A phenylalanine on a surface loop is the landmark of this site on the ferredoxin subunit of ethylbenzene dioxygenase, from Gammaproteobacteria. Around it lie a tryptophan, histidines and several acidic side chains, and facing it is a helical minibinder of 88 residues. Nothing here was measured in a laboratory: every structure is computed, and so is every outcome.

Target sequence: MTTRVLLCQRDELTPGSLKKVPNAEVGDICVYNLEGQYYATADLCTHATASLAEGDLEDGLITCPVHWGQFDVRTGEAVTFPCEKHLRTYQIIVTDKEVFADVAKEAEEALAADLA

Starting binder sequence: SEFPTVEEFIELFKSEAKKLAKKKGVPESKVDDIIEEAKKEFYEAKKEIDKAFEKKGKGGSKAYRKAMRRANIKIGTKYYKKIKKALQ

Backbone model:
Amino acid sequence: MTTRVLLCQRDELTPGSLKKVPNAEVGDICVYNLEGQYYATADLCTHATASLAEGDLEDGLITCPVHWGQFDVRTGEAVTFPCEKHLRTYQIIVTDKEVFADVAKEAEEALAADLA
Amino acid sequence: SEFPTVEEFIELFKSEAKKLAKKKGVPESKVDDIIEEAKKEFYEAKKEIDKAFEKKGKGGSKAYRKAMRRANIKIGTKYYKKIKKALQ
Repeated sequence: MTTRVLLCQRDELTPGSLKKVPNAEVGDICVYNLEGQYYATADLCTHATASLAEGDLEDGLITCPVHWGQFDVRTGEAVTFPCEKHLRTYQIIVTDKEVFADVAKEAEEALAADLA
Repeated sequence: SEFPTVEEFIELFKSEAKKLAKKKGVPESKVDDIIEEAKKEFYEAKKEIDKAFEKKGKGGSKAYRKAMRRANIKIGTKYYKKIKKALQ
């Protein structure tokens, strides 16, 4: 059973960049490159309907483009007003050429919702 | 992505504070004094940043806008915590 979502190629996402990765099963994922380290969160801001990939990444904080609240992309913590709910984070898996998110738990939750 | 003016950010702060009071079933007047304190600090920070960048020949630069963004977010977060405490 596949528990990984391909996020990007390693050479595709330069330091300081981010990318939205659509996913029908677990929802859209945002992947970030912080000085050569990859992180992944849910792409949907927890405060309002907004894509975090459309925001600004600075010093490990992603700023939502709609109401400018900030999250720590390493932990998903809602750091600044008006955000309060943490973002879902995903464990990163890096191979020689590819970057994945581990979505096993989230995929199980999505399947259960469909079967209900 | 464009950051709002200090005036737009103050209006966002007021709007979010009032929404929280309404959600808690508390009169908006309960948070008015905190909102006025926050407004004063937003404008004081703007004045200080304007002075600092005027001496160095910079209004509207990337560094100026970054300083304004950071100040507005910091102050908004500080006073939103006070709002939440007042509504407990």

That phenylalanine is the target's F81. At the start, the binder meets it with helices 1 and 3, lays its N-terminal loop against the target's W68, and forms salt bridges from helix 3 to the target's D56, E58 and D59. Edits are always to the binder, and each design is compared with the baseline, the best design so far, which is initially the starting one.

The first design is E2D+Y80F. In the binder's N-terminal loop, E2 grazes the target's W68, while Y80 on helix 3 rests against the target's F81. Predicted binding is unchanged, and the baseline stays. D2 and F80 keep the same contacts, suggesting that the tyrosine's hydroxyl adds little.

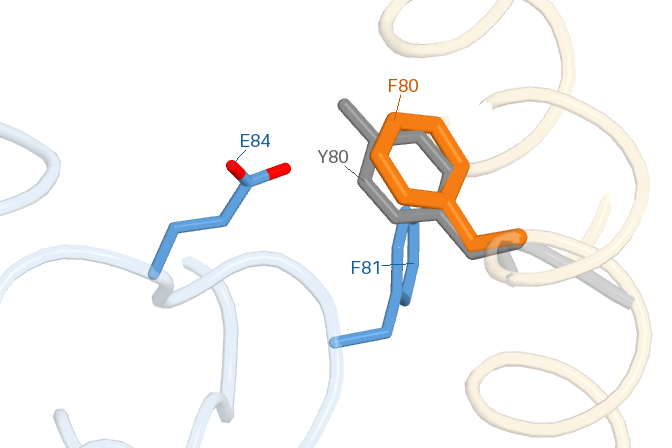
Y80F beside the target's F81 and E84, with the old side chain gray, the new one orange and target residues blue, as in all close-ups. Only one of the repeated predictions is pictured each time, with dashes for its possible hydrogen bonds; some don't hold up in repeat predictions, and the text doesn't count them.

G76A+Y80W alters two helix 3 positions facing the target's F81, which G76 only brushes and Y80 leans on. This is a better predicted binder and becomes the baseline. A76 now sits against F81, and W80 keeps that contact while hydrogen bonding to the target's E84, which also gains a salt bridge from the binder's K84. Alanine's methyl may fill a gap and steady the helix, and tryptophan offers a broad ring with a hydrogen bond donor, but the credit cannot be divided.

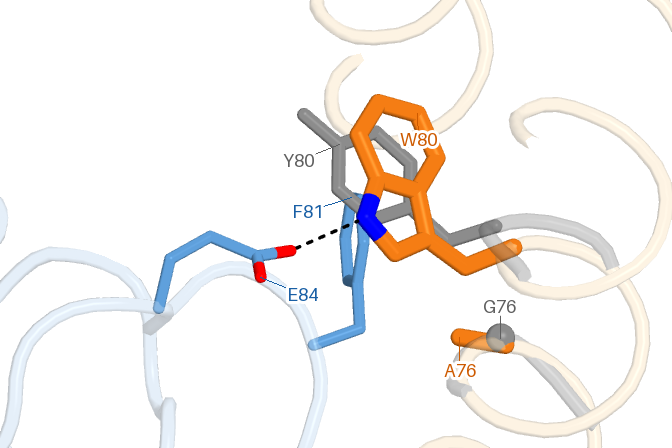
G76A+Y80W with the target's F81 and E84.

E16Q removes the charge from a helix 1 glutamate lying against the target's F81 and P82. The design ranks worse and is set aside. Q16 stays on F81 and hydrogen bonds to the target's H47, but leaves P82. Since the two side chains are nearly the same size, the negative charge probably matters.

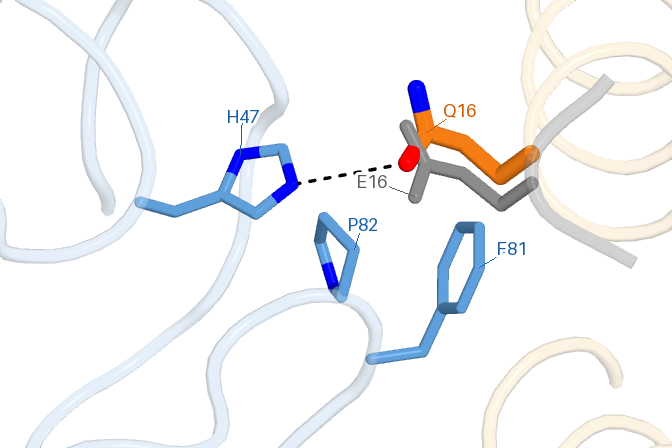
E16Q with the target's H47, F81 and P82.

F9Y+L12F also lies in helix 1, where F9 touches the target's W68 and L12 touches its H67, W68 and F81. Predicted binding is improved, and both edits enter the baseline. Y9 remains on W68, F12 meets H67, F81 and P82, and the binder's T77 gains contact with the target's T80. A flat ring may fit among these cyclic side chains better than leucine does, though Y9 could contribute too.

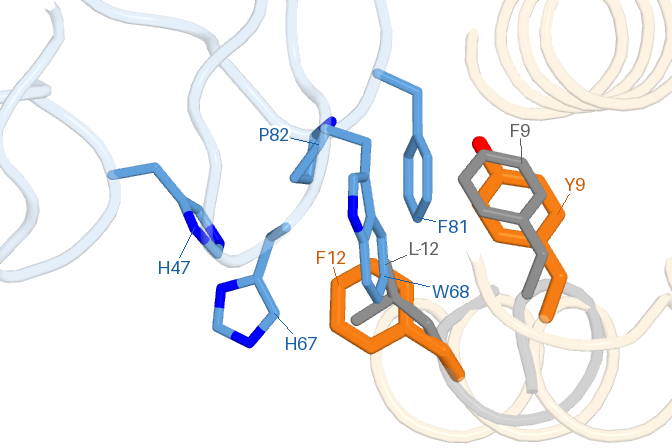
F9Y+L12F with the target's H47, H67, W68, F81 and P82.

In K66N+W80R, both on helix 3, K66 starts out in a salt bridge with the target's E58, and W80 in contact with its F81 and E84. The result is a much poorer predicted binder, and it is discarded. N66 makes no lasting contact, while R80 still touches F81 and forms a salt bridge with E84. That new charge pair apparently cannot make up for the lost one, the lost aromatic ring, or both.

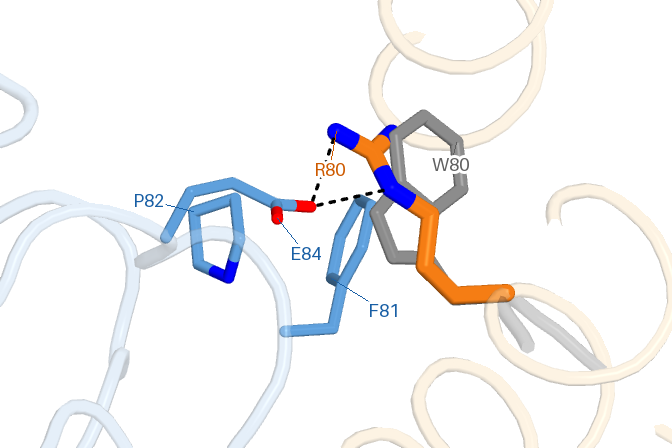
W80R with the target's F81, P82 and E84.

F12M+E16V replaces two helix 1 residues that touch the target's F81, with F12 also reaching its H67 and P82. Predicted binding is sharply reduced, so the baseline holds. M12 trades P82 for the target's W68, V16 stays on F81, and the binder's T77 loses the target's T80. Hydrophobic character alone seems insufficient here: methionine lacks the rigid ring, and valine lacks glutamate's reach and charge.

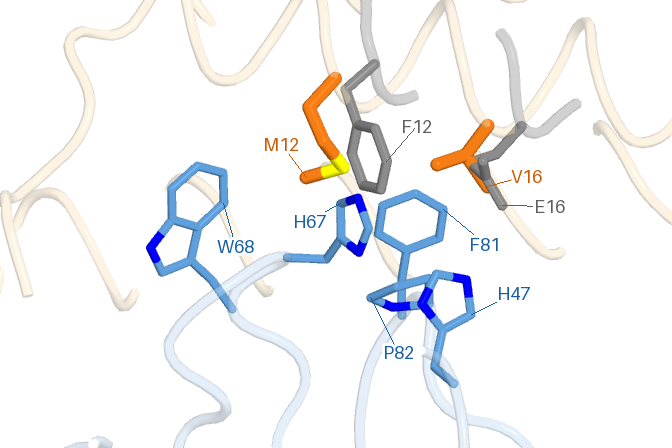
F12M+E16V with the target's H47, H67, W68, F81 and P82.

E16R+R70G changes E16, which lies against the target's F81, and R70 on helix 3, which pairs with the target's E58. It ranks far worse and is dropped. The binder can no longer be placed reliably, so there are no new contacts to interpret. Charge reversal, a lost salt bridge and a helix loosened by glycine are all possible causes.

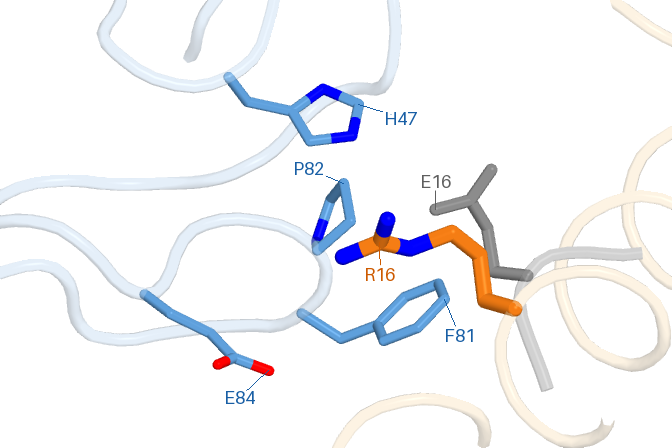
E16R with the target's H47, F81, P82 and E84.

V26K falls in a binder loop, where the valine has no persistent contact with the target. The design is a better predicted binder and takes over as the baseline. K26 has no such contact either. Elsewhere, the binder's F3 gains the target's H67 and its F12 gains the target's H47, while its P4 leaves the target's W68. No direct contact explains the gain, which may reflect a subtle shift in the binder's fold or seating.

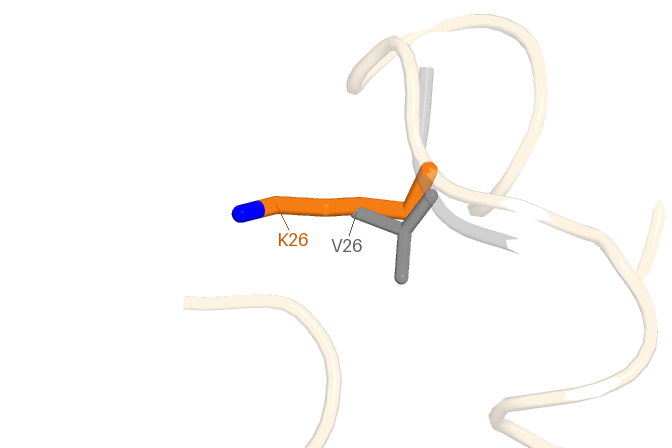
V26K, with no target residue near enough to be drawn.

S1E+F3Y edits the N-terminal loop, where S1 skims the target's P65 and F3 lies across its H67 and W68. Predicted binding falls steeply, and neither edit is kept. E1 has no stable partner, and Y3 retains only W68, which the binder's P4 touches again. The hydroxyl may disturb the ring's fit beside H67, or the added acid may be unwelcome near an acidic target.

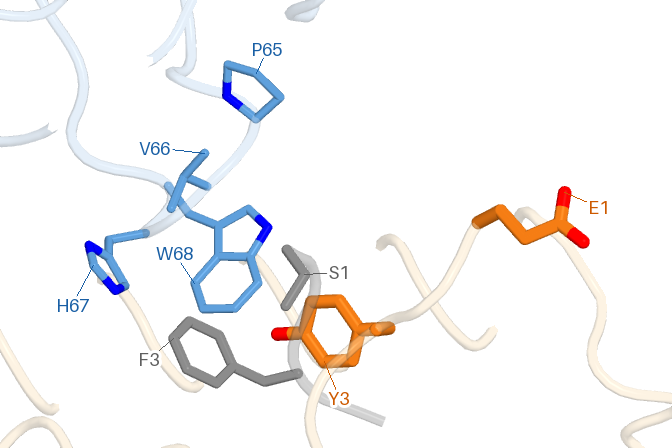
S1E+F3Y with the target's P65, V66, H67 and W68.

F13H changes a single helix 1 ring that rests on the target's F81. This design ranks far worse and is rejected. Its position on the target becomes uncertain. Histidine is aromatic too, but smaller and more polar, so the position probably needs a nonpolar ring, whether to cover F81 or to support the binder's own core.

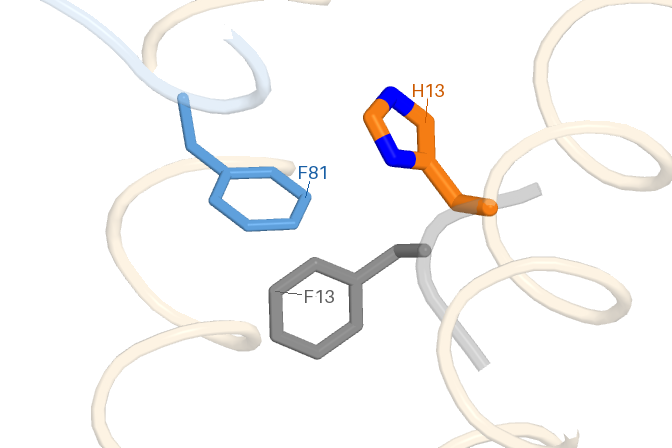
F13H with the target's F81.

F12Q+W80K acts on both helices. F12 sits among the target's H47, H67, F81 and P82, and W80 meets its F81 and E84. The outcome is a far poorer predicted binder, leaving the baseline in place. No dependable arrangement of the complex emerges. Flexible polar chains in place of both rings likely take away much of the nonpolar pocket that receives F81.

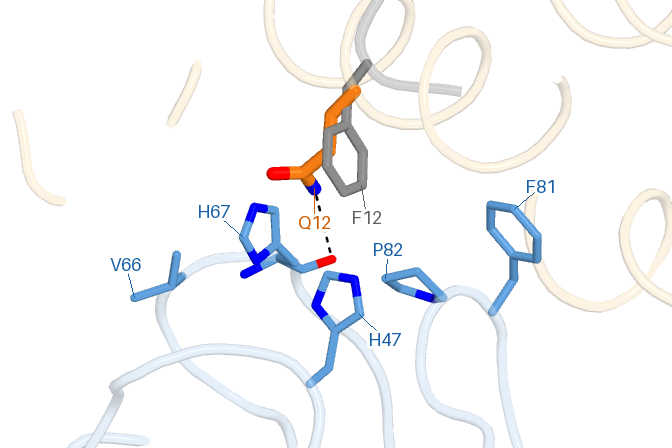
F12Q with the target's H47, V66, H67, F81 and P82.

R69A+I73V shortens two helix 3 side chains. R69 forms a salt bridge with the target's D56 and leans on its W68, while I73 touches the target's W68, Q70 and T80. Predicted binding is greatly reduced, and the design is abandoned. A69 loses steady touch with the target, and V73 keeps only T80. Both seem too short to reach the target's strands, though their separate costs are unknown.

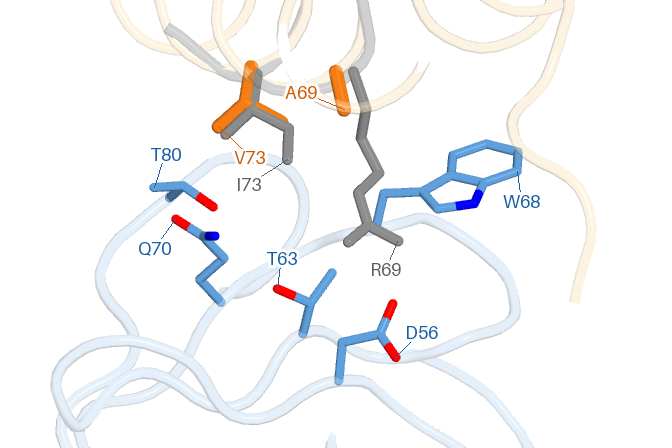
R69A+I73V with the target's D56, T63, W68, Q70 and T80.

R69L+A76N again replaces the arginine that spans the target's D56 and W68, together with the alanine against its F81. The design ranks far worse, and the baseline stands. L69 touches the target's D56, T63 and W68 but cannot form a salt bridge, and N76 puts a polar amide against F81. The binder's F3, I73 and T77 also lose contacts. Either mismatch, a hydrocarbon beside an acid or an amide beside a nonpolar ring, could be responsible.

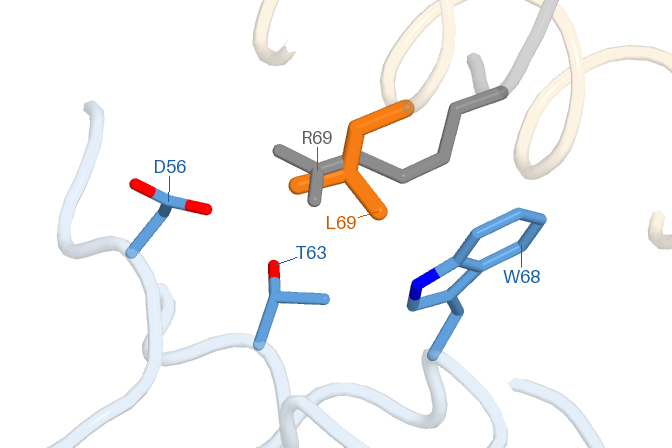
R69L with the target's D56, T63 and W68.

S61T adds a methyl group to a helix 3 serine that has no regular partner on the target. The ranking is about the same, and the baseline keeps its serine. T61 also stays clear of the target, as might be expected for a conservative edit outside the interface.

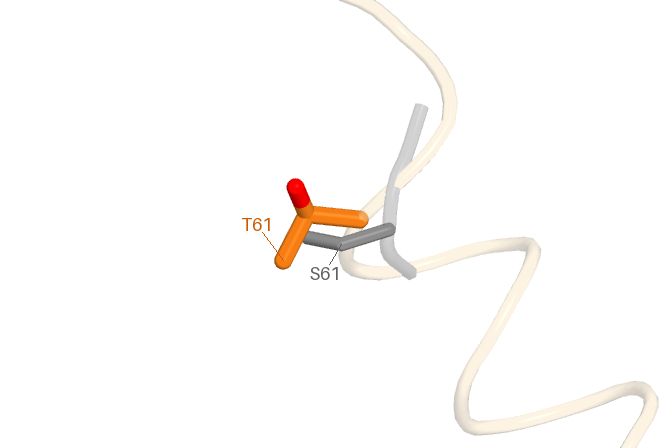
S61T, with no target residue within drawing range.

F3E+F12Y alters the binder's F3, which covers the target's H67 and W68, and its F12, which nestles among the target's H47, H67, F81 and P82. Predicted binding is much reduced, and the edits are not retained. Y12 keeps its neighbors and hydrogen bonds to H47, whereas E3 gives up the ring contacts and brings a negative charge close to the target's D56. Lost packing and repulsion at position 3 are the likelier explanation, although Y12 is not tested alone.

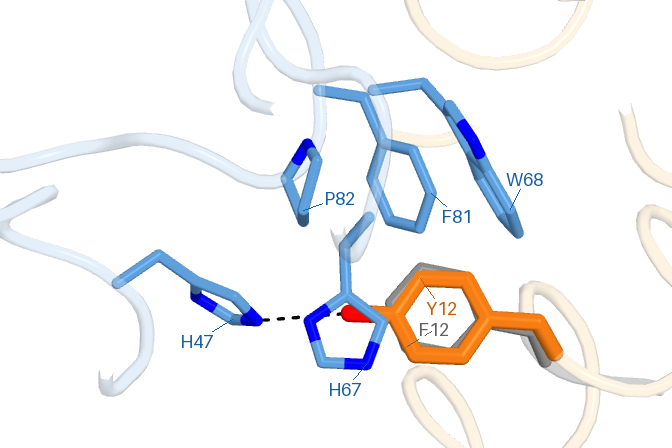
F12Y with the target's H47, H67, W68, F81 and P82.

T77H+W80M concerns neighboring turns of helix 3. T77 touches the target's T80 and hydrogen bonds to the backbone of its F81, while W80 meets the F81 side chain and the target's E84. This is a much poorer predicted binder and goes no further. The modelled docking becomes unreliable. Histidine may be too bulky for threonine's close approach to the backbone, and methionine offers neither a ring nor a donor for E84.

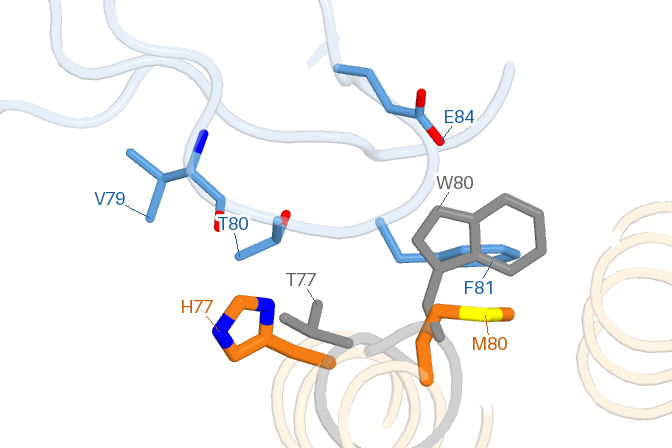
T77H+W80M with the target's V79, T80, F81 and E84.

S1N+E16D changes S1, in glancing contact with the target's P65, and E16, which in this baseline hydrogen bonds to the target's H47 and touches its F81. It ranks worse and is passed over. N1 behaves like the serine, but D16 keeps only F81, and the binder's R69 and I73 slip off the target's W68. Aspartate preserves the charge yet is a carbon shorter, so reach probably matters as well.

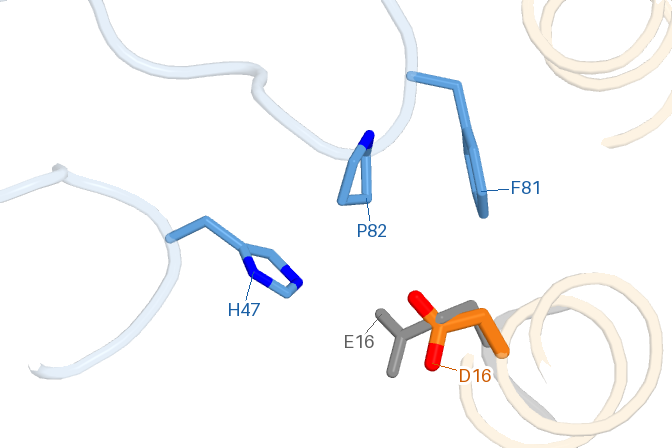
E16D with the target's H47, F81 and P82.

F3A+N72R pairs an edit of the loop ring lying on the target's H67 and W68 with one of N72, a helix 3 residue that just reaches W68. Predicted binding drops heavily, so the baseline is retained. A3 only grazes W68, while R72 and the binder's P4 now lie against it. These contacts apparently do not replace the phenylalanine, though the arginine could carry a cost of its own.

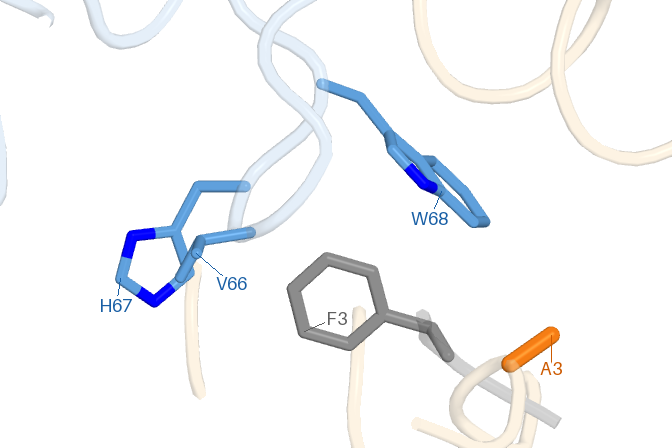
F3A with the target's V66, H67 and W68.

E2S+E16A removes two binder acids: E2, which brushes the target's P65 and V66, and E16, which meets its H47 and F81. The design is a poorer predicted binder and is not adopted. S2 lightly touches the target's W68, and A16 remains against F81 without the hydrogen bond to H47, a residue the binder's F12 also leaves. Alanine has neither glutamate's length nor its charge, which plausibly accounts for the decline, though E2S may share in it.

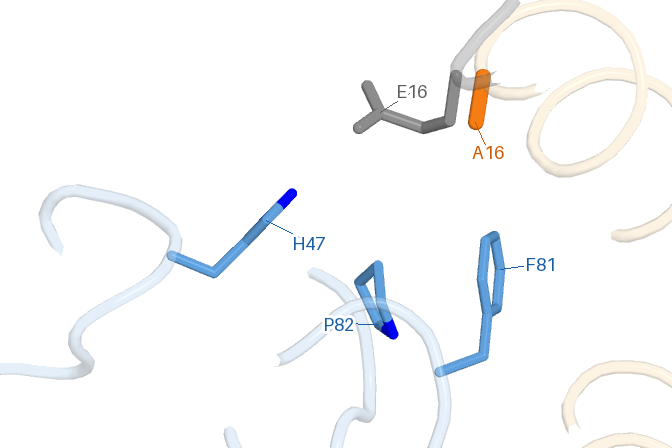
E16A with the target's H47, F81 and P82.

The best design overall is the baseline reached with V26K, carrying F9Y+L12F+V26K+G76A+Y80W. It ranks far better than the start, and its interface is predicted with confidence.

Final binder sequence: SEFPTVEEYIEFFKSEAKKLAKKKGKPESKVDDIIEEAKKEFYEAKKEIDKAFEKKGKGGSKAYRKAMRRANIKIATKYWKKIKKALQ

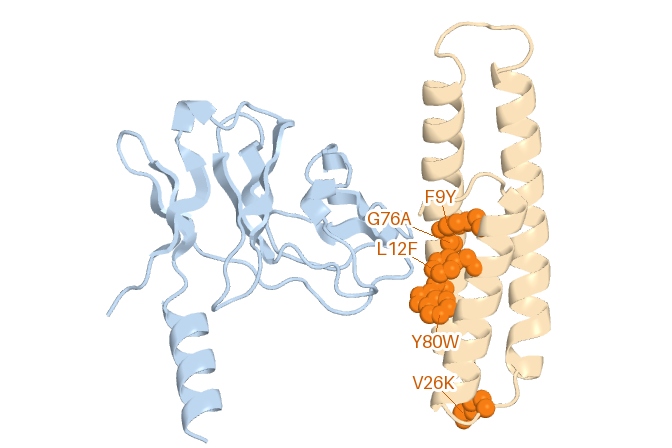
The whole final complex, with the target pale blue, the binder pale orange and the side chains that differ from the start as orange spheres.

The predictions favor a binder that surrounds the target's F81 with rings: phenylalanine at binder positions 12 and 13 and tryptophan at 80, with a small alanine at 76. They favor polar groups where the target has a matching partner, with the binder's T77 at the F81 backbone, its W80 and K84 at the target's E84, and a full-length glutamate at 16 beside the target's H47. Around the target's W68, the preferred binder has phenylalanine at 3, an aromatic ring at 9 and isoleucine at 73, while its R69 and K66 answer the target's D56 and E58.

The predictions argue against polar or flexible replacements for the rings around F81, shortening or neutralizing the binder's E16, placing an acid near the target's D56, and stripping the basic side chains from helix 3. The evidence is most direct for the binder's F13 and E16, each edited alone, and elsewhere at the interface it rests on paired edits. The lysine at binder position 26 is favored too, for reasons the contacts leave open.